# Mutating a minibinder against Csm2

The target was the CRISPR system Cms protein Csm2 from Clostridia.

Target sequence: MKVSKENIIQNVLPPELKNEIEKGFFEGDVLKEKIVNYVEGYAANLKKCNISQASIRKIYESFKNLQLRMHQELMKNLSDNLTSADFEKAEEEAYRRIAPFLKLMRSKSRYAVEKKKGELGKKDDNEKEGYQSLSEFIDLCINNIKTKKDFDAFMDLFECIVANLKEA

Starting binder: MIRFRFRRRFRRVYRALRDLVNDDQLDRIRSYLKYFRSKGYSRSSDLYFLYGVYRYFKRKRLIKRRK

Modelled complex:
Amino acid sequence: MKVSKENIIQNVLPPELKNEIEKGFFEGDVLKEKIVNYVEGYAANLKKCNISQASIRKIYESFKNLQLRMHQELMKNLSDNLTSADFEKAEEEAYRRIAPFLKLMRSKSRYAVEKKKGELGKKDDNEKEGYQSLSEFIDLCINNIKTKKDFDAFMDLFECIVANLKEA
Amino acid sequence: MIRFRFRRRFRRVYRALRDLVNDDQLDRIRSYLKYFRSKGYSRSSDLYFLYGVYRYFKRKRLIKRRK
Repeated sequence: MKVSKENIIQNVLPPELKNEIEKGFFEGDVLKEKIVNYVEGYAANLKKCNISQASIRKIYESFKNLQLRMHQELMKNLSDNLTSADFEKAEEEAYRRIAPFLKLMRSKSRYAVEKKKGELGKKDDNEKEGYQSLSEFIDLCINNIKTKKDFDAFMDLFECIVANLKEA
Repeated sequence: MIRFRFRRRFRRVYRALRDLVNDDQLDRIRSYLKYFRSKGYSRSSDLYFLYGVYRYFKRKRLIKRRK
């Protein structure tokens, strides 16, 4: 990441991370190590933008609550599922039930980001770029989530970002 | 990545679940965990699942007590 002539950090969201997520989260059944490495680099960029755990907590909690709802949907079908195919169907249905709300999180996250940017002063341009990149990251990930396993991977990546940021 | 005390947190939540559910429900929870292993889910996914399930049955137990 390089600082521009105006001291505004550019490419906070690394293009390599974007390109790799667009190809999918998994190689076979394993989360791609490249994505994890790029997400750690992204978290470092957010730190340079003065983004902290506290500043993104509400957005993270909203996704976490939705993930828990998805897992609760699995229990609604538990008594009827006896085979591997039944578990696959239950998993697909649980994701299908929450998928519209996950897609709505794109707009809700953008709104939350714009509200945060609006609270910042003129000297906070790097922090504004950090928040903008978070909206871009969320849109990118949600647009490439197709399954429960993808959503769980997104949550792991988001937690990785949070863990690499400092508390304010 | 968060490489925290997964095993301790997992055991704690799992024991709490044993107090909330009957043996059939617990067997089915175990079947989901086995299924997730076969599908290559991370161990954090197992913990997320157990928290969700725990919250679900805890909420149902509280509703029954109010009635």

All structures and binding effects here are model predictions, and experiments might show something different.

## 1. Y56->L

With Y56->L, the binder was predicted to bind the target more readily. In binder helix 3, the tyrosine had rested against target Q72 and M75, while leucine touched only Q72. A smaller aliphatic side chain may have fitted more easily, though the contacts alone did not explain the gain. This candidate became the baseline.

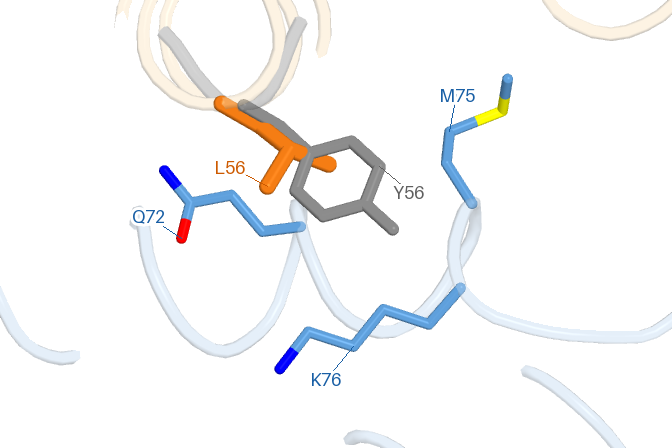
Y56->L near target Q72, M75 and K76, with the old side chain gray, the new one orange and target residues blue. Each close-up shows one of several predicted models, with close polar atoms joined by dashes; the text goes by what most predictions agree on, which may be fewer bonds.

## 2. K39->V and G52->W

Predicted binding was greatly diminished for K39->V with G52->W, and no reliable pose emerged. K39, in helix 2, had formed a salt bridge with target E88 and a backbone hydrogen bond to target K149. The backbone of G52, in helix 3, had hydrogen-bonded to target Q72. Either the lost charge or tryptophan's bulk could have been responsible.

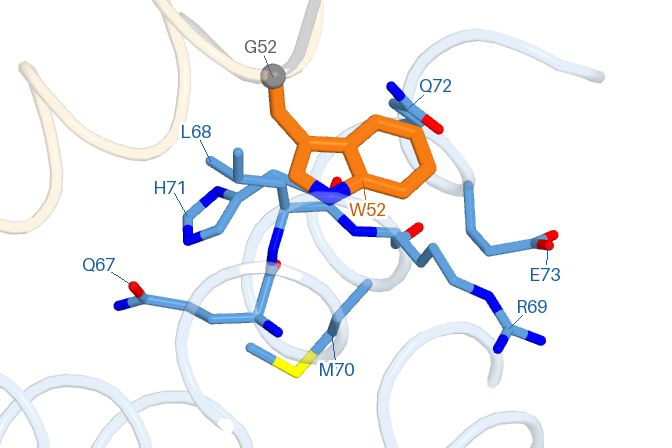
G52->W laid onto the baseline pose, near target L68, H71 and Q72.

## 3. G52->E

G52->E was likely to be highly detrimental to binding relative to the baseline, and the binder could not be placed with confidence. Glycine had let the helix 3 backbone approach target Q72, and there was probably little room for a side chain.

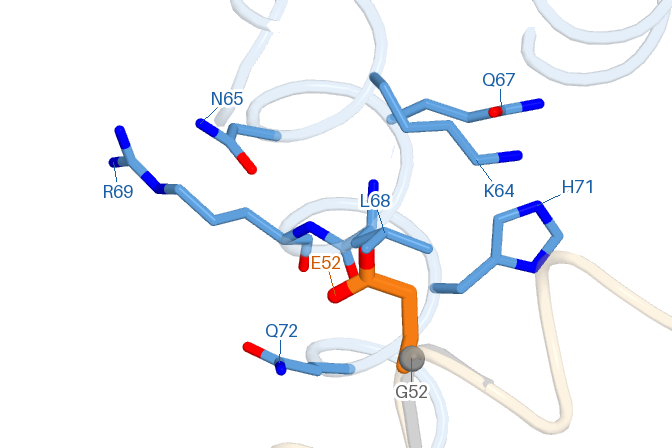
G52->E laid onto the baseline pose, near target L68, H71 and Q72.

## 4. F36->I and R55->N

Carrying F36->I and R55->N, the binder was expected to bind less readily. F36, in helix 2, had leaned on target K148, whereas isoleucine only grazed target E91. R55, in helix 3, had lain against target L68, whereas asparagine scarcely reached L68 or Q72. Neighboring contacts also shifted, with binder R28 leaving target M75 and forming a salt bridge with D80. Either shortened side chain may have loosened the fit.

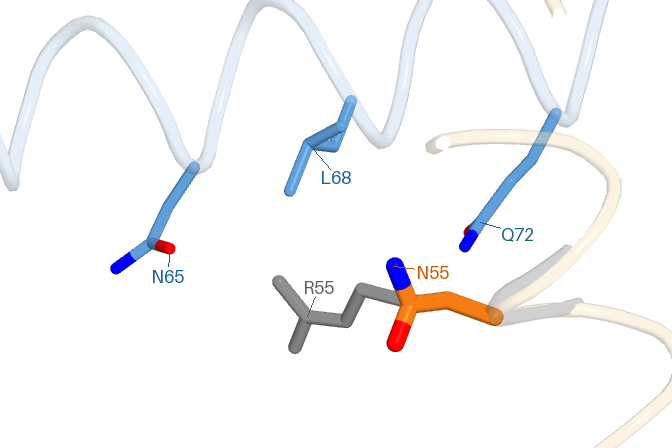
R55->N beside target N65, L68 and Q72.

## 5. Y41->Q and Y48->E

Modelled binding fell sharply for Y41->Q with Y48->E, leaving no dependable pose. Y41, in the binder's loop, had hydrogen-bonded to target E91 and packed against E91 and K149. Y48, in helix 3, had covered a patch including target K64, H71 and M155 and hydrogen-bonded to D156. Both rings were lost, and a negative charge arrived near target acids, so the cause could not be singled out.

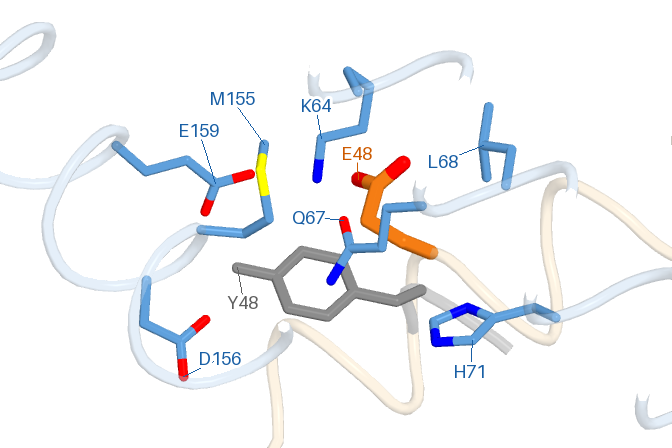
Y48->E among target K64, H71, D156 and E159.

## 6. G40->A and F49->E

G40->A with F49->E was predicted to be very harmful to binding, and gave no trustworthy pose. Loop residue G40 had only brushed target D29 and K149, while F49, in helix 3, had nestled against target H71, L74 and M75. Burying a carboxylate on that largely nonpolar patch was probably costly, although alanine may also have strained the loop.

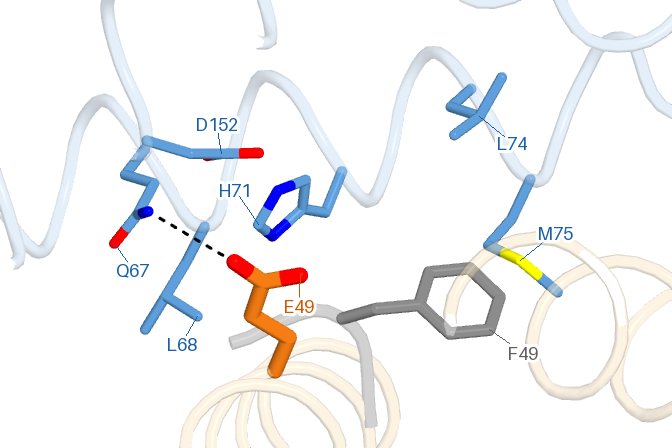
F49->E facing target H71, L74 and M75.

## 7. S44->D

With S44->D, the binder was computed to bind far less readily, and its placement became uncertain. The serine, early in helix 3, had hydrogen-bonded to target D156. Aspartate presumably replaced that favorable pairing with repulsion between like charges.

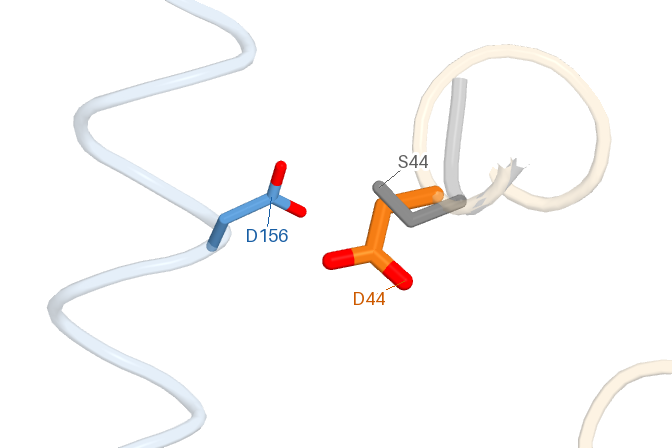
S44->D laid onto the baseline pose, beside target D156.

## 8. G52->D

Predicted binding was much weaker for G52->D. The aspartate pressed against target L68 and H71 and hydrogen-bonded to H71, but the backbone bond to Q72 disappeared. Binder R28 and S31 also lost their packing on target M75 and F87, respectively. Together with the earlier substitutions here, this suggested that close backbone approach mattered more than added contacts.

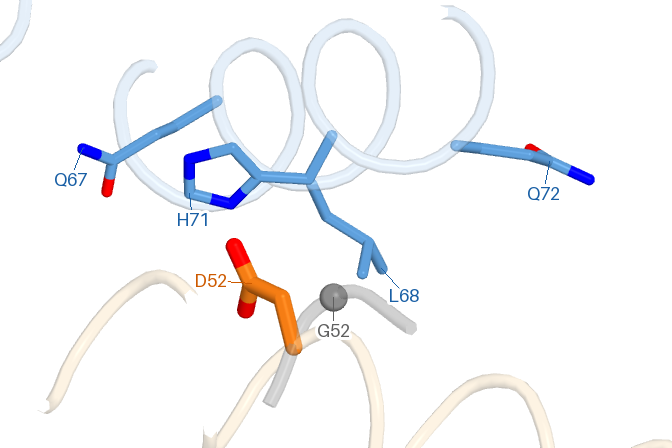
G52->D beside target Q67, L68, H71 and Q72.

## 9. R28->K and V53->A

R28->K with V53->A was likely to be strongly unfavorable for binding, and no convincing pose was found. R28, in helix 2, had lain along target M75 and L82 and hydrogen-bonded to the S79 backbone. V53, in helix 3, had also touched M75. Lysine kept the charge but lacked arginine's broad tip, and alanine offered less nonpolar surface. Either could have mattered.

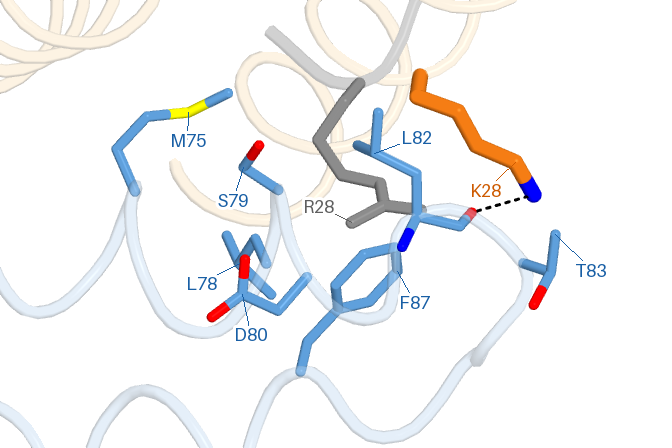
R28->K near target M75, S79 and L82.

## 10. Y32->M and F49->M

Given Y32->M and F49->M, the binder was expected to bind much less readily, with no settled pose. Y32, in helix 2, had packed against target L74, M75 and F87 and hydrogen-bonded to the L74 backbone. F49 had shared L74 and M75 with it. Hydrophobicity alone seemed insufficient, since methionine supplied neither a flat ring nor a hydroxyl.

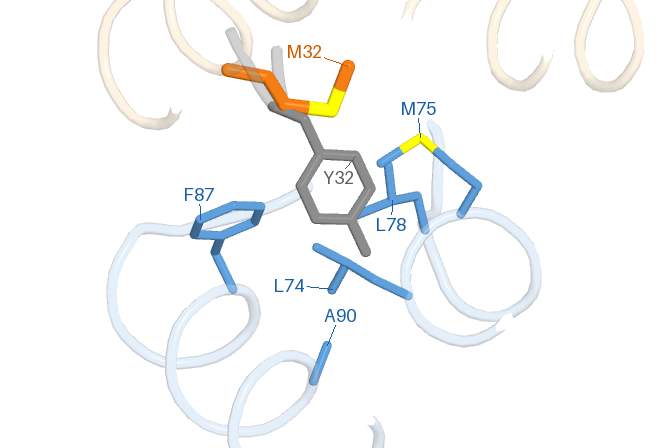
Y32->M near target L74, M75 and F87.

## 11. G40->E and R55->N

Computed binding dropped steeply for G40->E with R55->N, and the pose was unreliable. Binder G40 had sat at the edge of target D29 and K149, and R55 against target L68. R55->N had been part of a milder loss in candidate 4, hinting that the loop tolerated glutamate poorly, but neither mutation was tested alone.

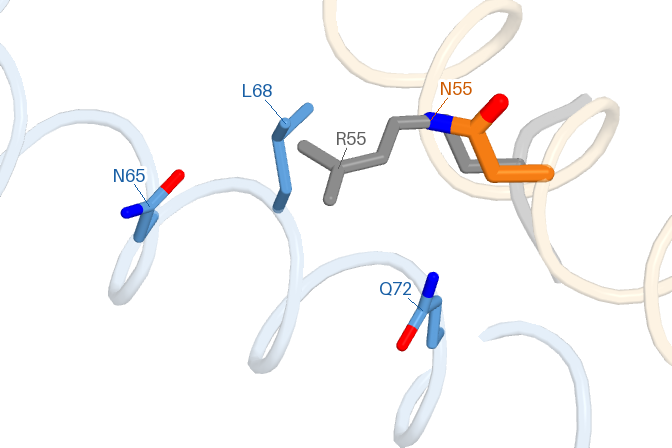
R55->N near target N65, L68 and Q72.

## 12. Y51->K and L56->N

Y51->K with L56->N was predicted to be severely detrimental to binding, and the binder adopted a different pose. Y51, in helix 3, had rested on target L68, but lysine found no stable partner. Position 56 left target Q72, its asparagine hydrogen-bonding to target D80 and the S79 backbone. The lost packing may have helped hold helix 3 in place.

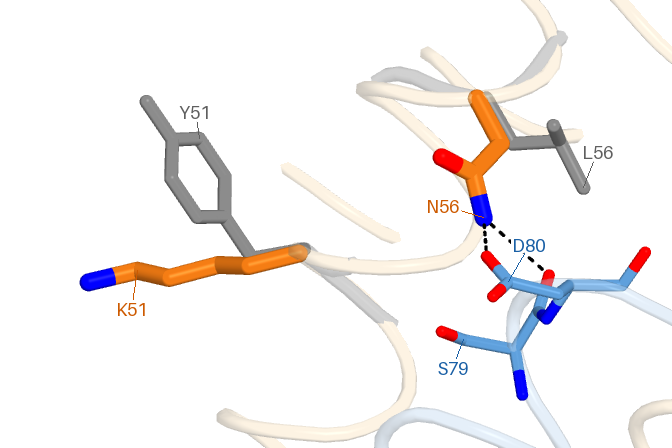
Y51->K and L56->N with the two binders superimposed, showing target S79 and D80.

## 13. R28->S

With R28->S, the binder was modelled as binding far less readily and lacked a credible pose. Serine was presumably too short to replace arginine's packing on target M75 and L82 or its bond to the S79 backbone. This single mutation showed that the prediction depended on position 28.

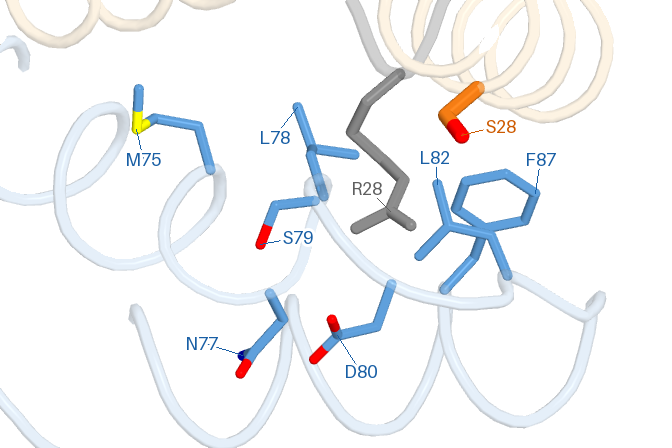
R28->S near target M75, S79 and L82.

## 14. R28->Y and Y41->G

Expected binding was greatly reduced for R28->Y with Y41->G, and no clear pose remained. Tyrosine offered bulk near target M75 without arginine's charge or flexibility. Glycine removed the loop side chain that had engaged target E91 and K149. The two effects could not be separated.

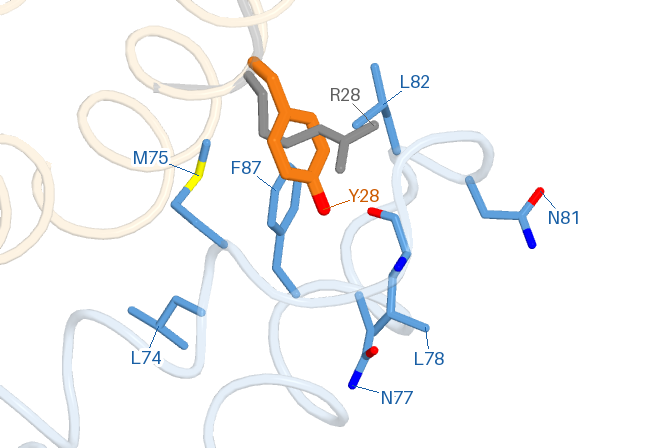
R28->Y laid onto the baseline pose, near target M75, L78 and L82.

## 15. D24->R and R55->Q

D24->R with R55->Q was likely to be beneficial for binding. Position 24, in helix 2, made no lasting target contact before or after. Position 55 traded packing on target L68 for a hydrogen bond to Q72, which the shorter asparagine had not made in candidate 4. Meanwhile, binder Y48 lost its packing on target Q67, H71 and M155. The new bond may have helped, but so might the charge change at 24. Both mutations joined Y56->L in the baseline.

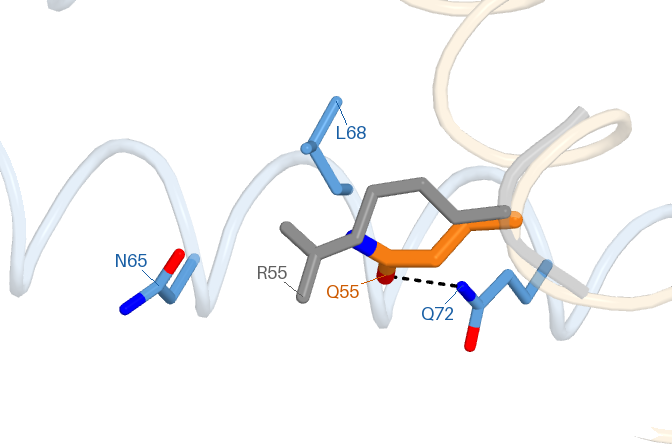
R55->Q beside target N65, L68 and Q72.

## 16. I29->V

With I29->V, the binder was predicted to bind about as before. Valine preserved this helix 2 position's packing on target M75, suggesting that isoleucine's extra carbon was dispensable. Binder Q55 lost its bond to target Q72 at little apparent cost. The baseline was kept.

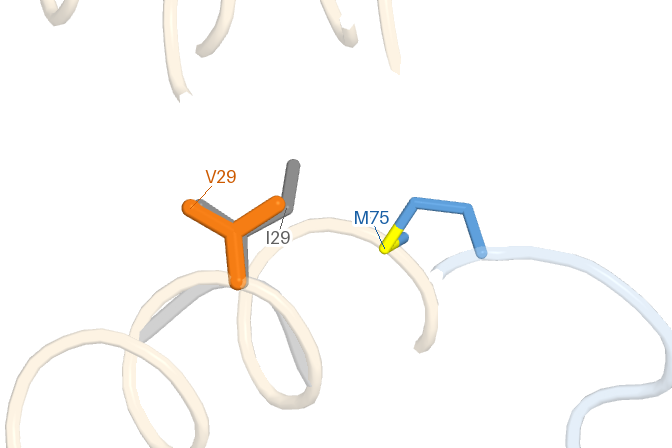
I29->V against target M75.

## 17. I29->V and Y51->L

Modelled binding was greatly diminished for I29->V with Y51->L. Valine still touched target M75, and leucine, like the tyrosine before it, only skimmed target L68. Because I29->V alone had been neutral, Y51->L was implicated, at least in this combination. The contacts did not explain so large a loss.

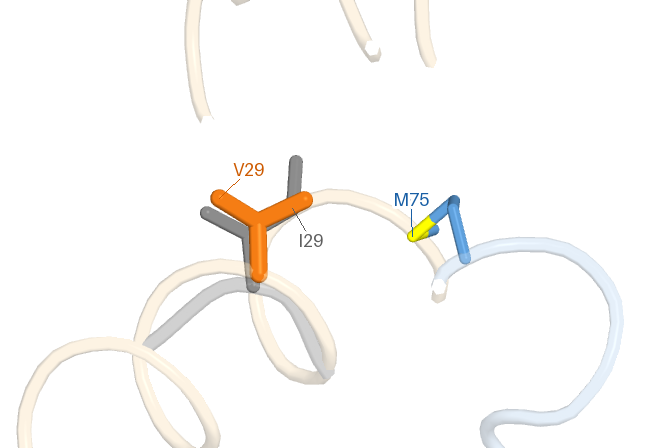
I29->V next to target M75.

## 18. S31->A and Y48->S

S31->A with Y48->S was likely to be roughly neutral for binding. Alanine kept the helix 2 contact with target F87. Y48 had packed on target K64 and L68 and hydrogen-bonded to E159, whereas serine hydrogen-bonded to K64, Q67 and H71. These bonds may have offset the lost ring and the lost bonds from binder S45 to target D152 and binder Q55 to target Q72. Neither mutation was retained.

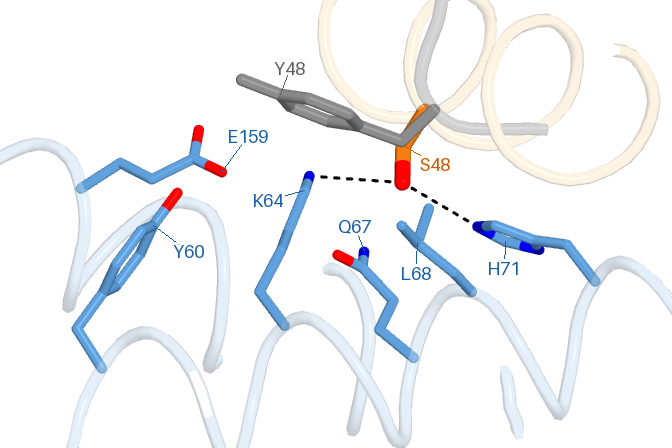
Y48->S among target K64, Q67, H71 and E159.

## What the target wanted from a binder

The best design was candidate 15, carrying D24->R, R55->Q and Y56->L, and it was predicted to bind far better than the starting binder.

Final binder: MIRFRFRRRFRRVYRALRDLVNDRQLDRIRSYLKYFRSKGYSRSSDLYFLYGVYQLFKRKRLIKRRK

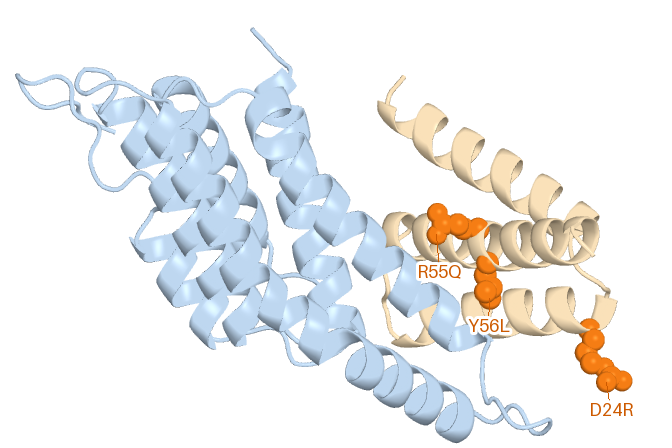
The final complex, with the target pale blue, the binder pale orange and the mutated side chains as orange spheres.

The predictions favored covering the target's nonpolar patch at L74, M75 and F87 with binder R28, aromatic Y32 and F49, and aliphatic residues at 29 and 53. Arginine at 28 was supported by a single mutation, the aromatics only by paired ones.

Along the target's acidic surface, they favored keeping hydrogen-bond donors and positive charge: binder Y35 and Y41 for E91, K39 for E88, S42 and S44 for D156, and S45 for D152. Near target L68 and Q72, they favored glycine at 52, tyrosine at 51, leucine at 56 and, less certainly, glutamine at 55. Valine at 29 was tolerated, as was alanine at 31 together with serine at 48.

The clearest things to avoid were added side chains at 52, a short residue at 28 and an acid at 44. Every candidate that introduced aspartate or glutamate at the interface was predicted to bind far worse.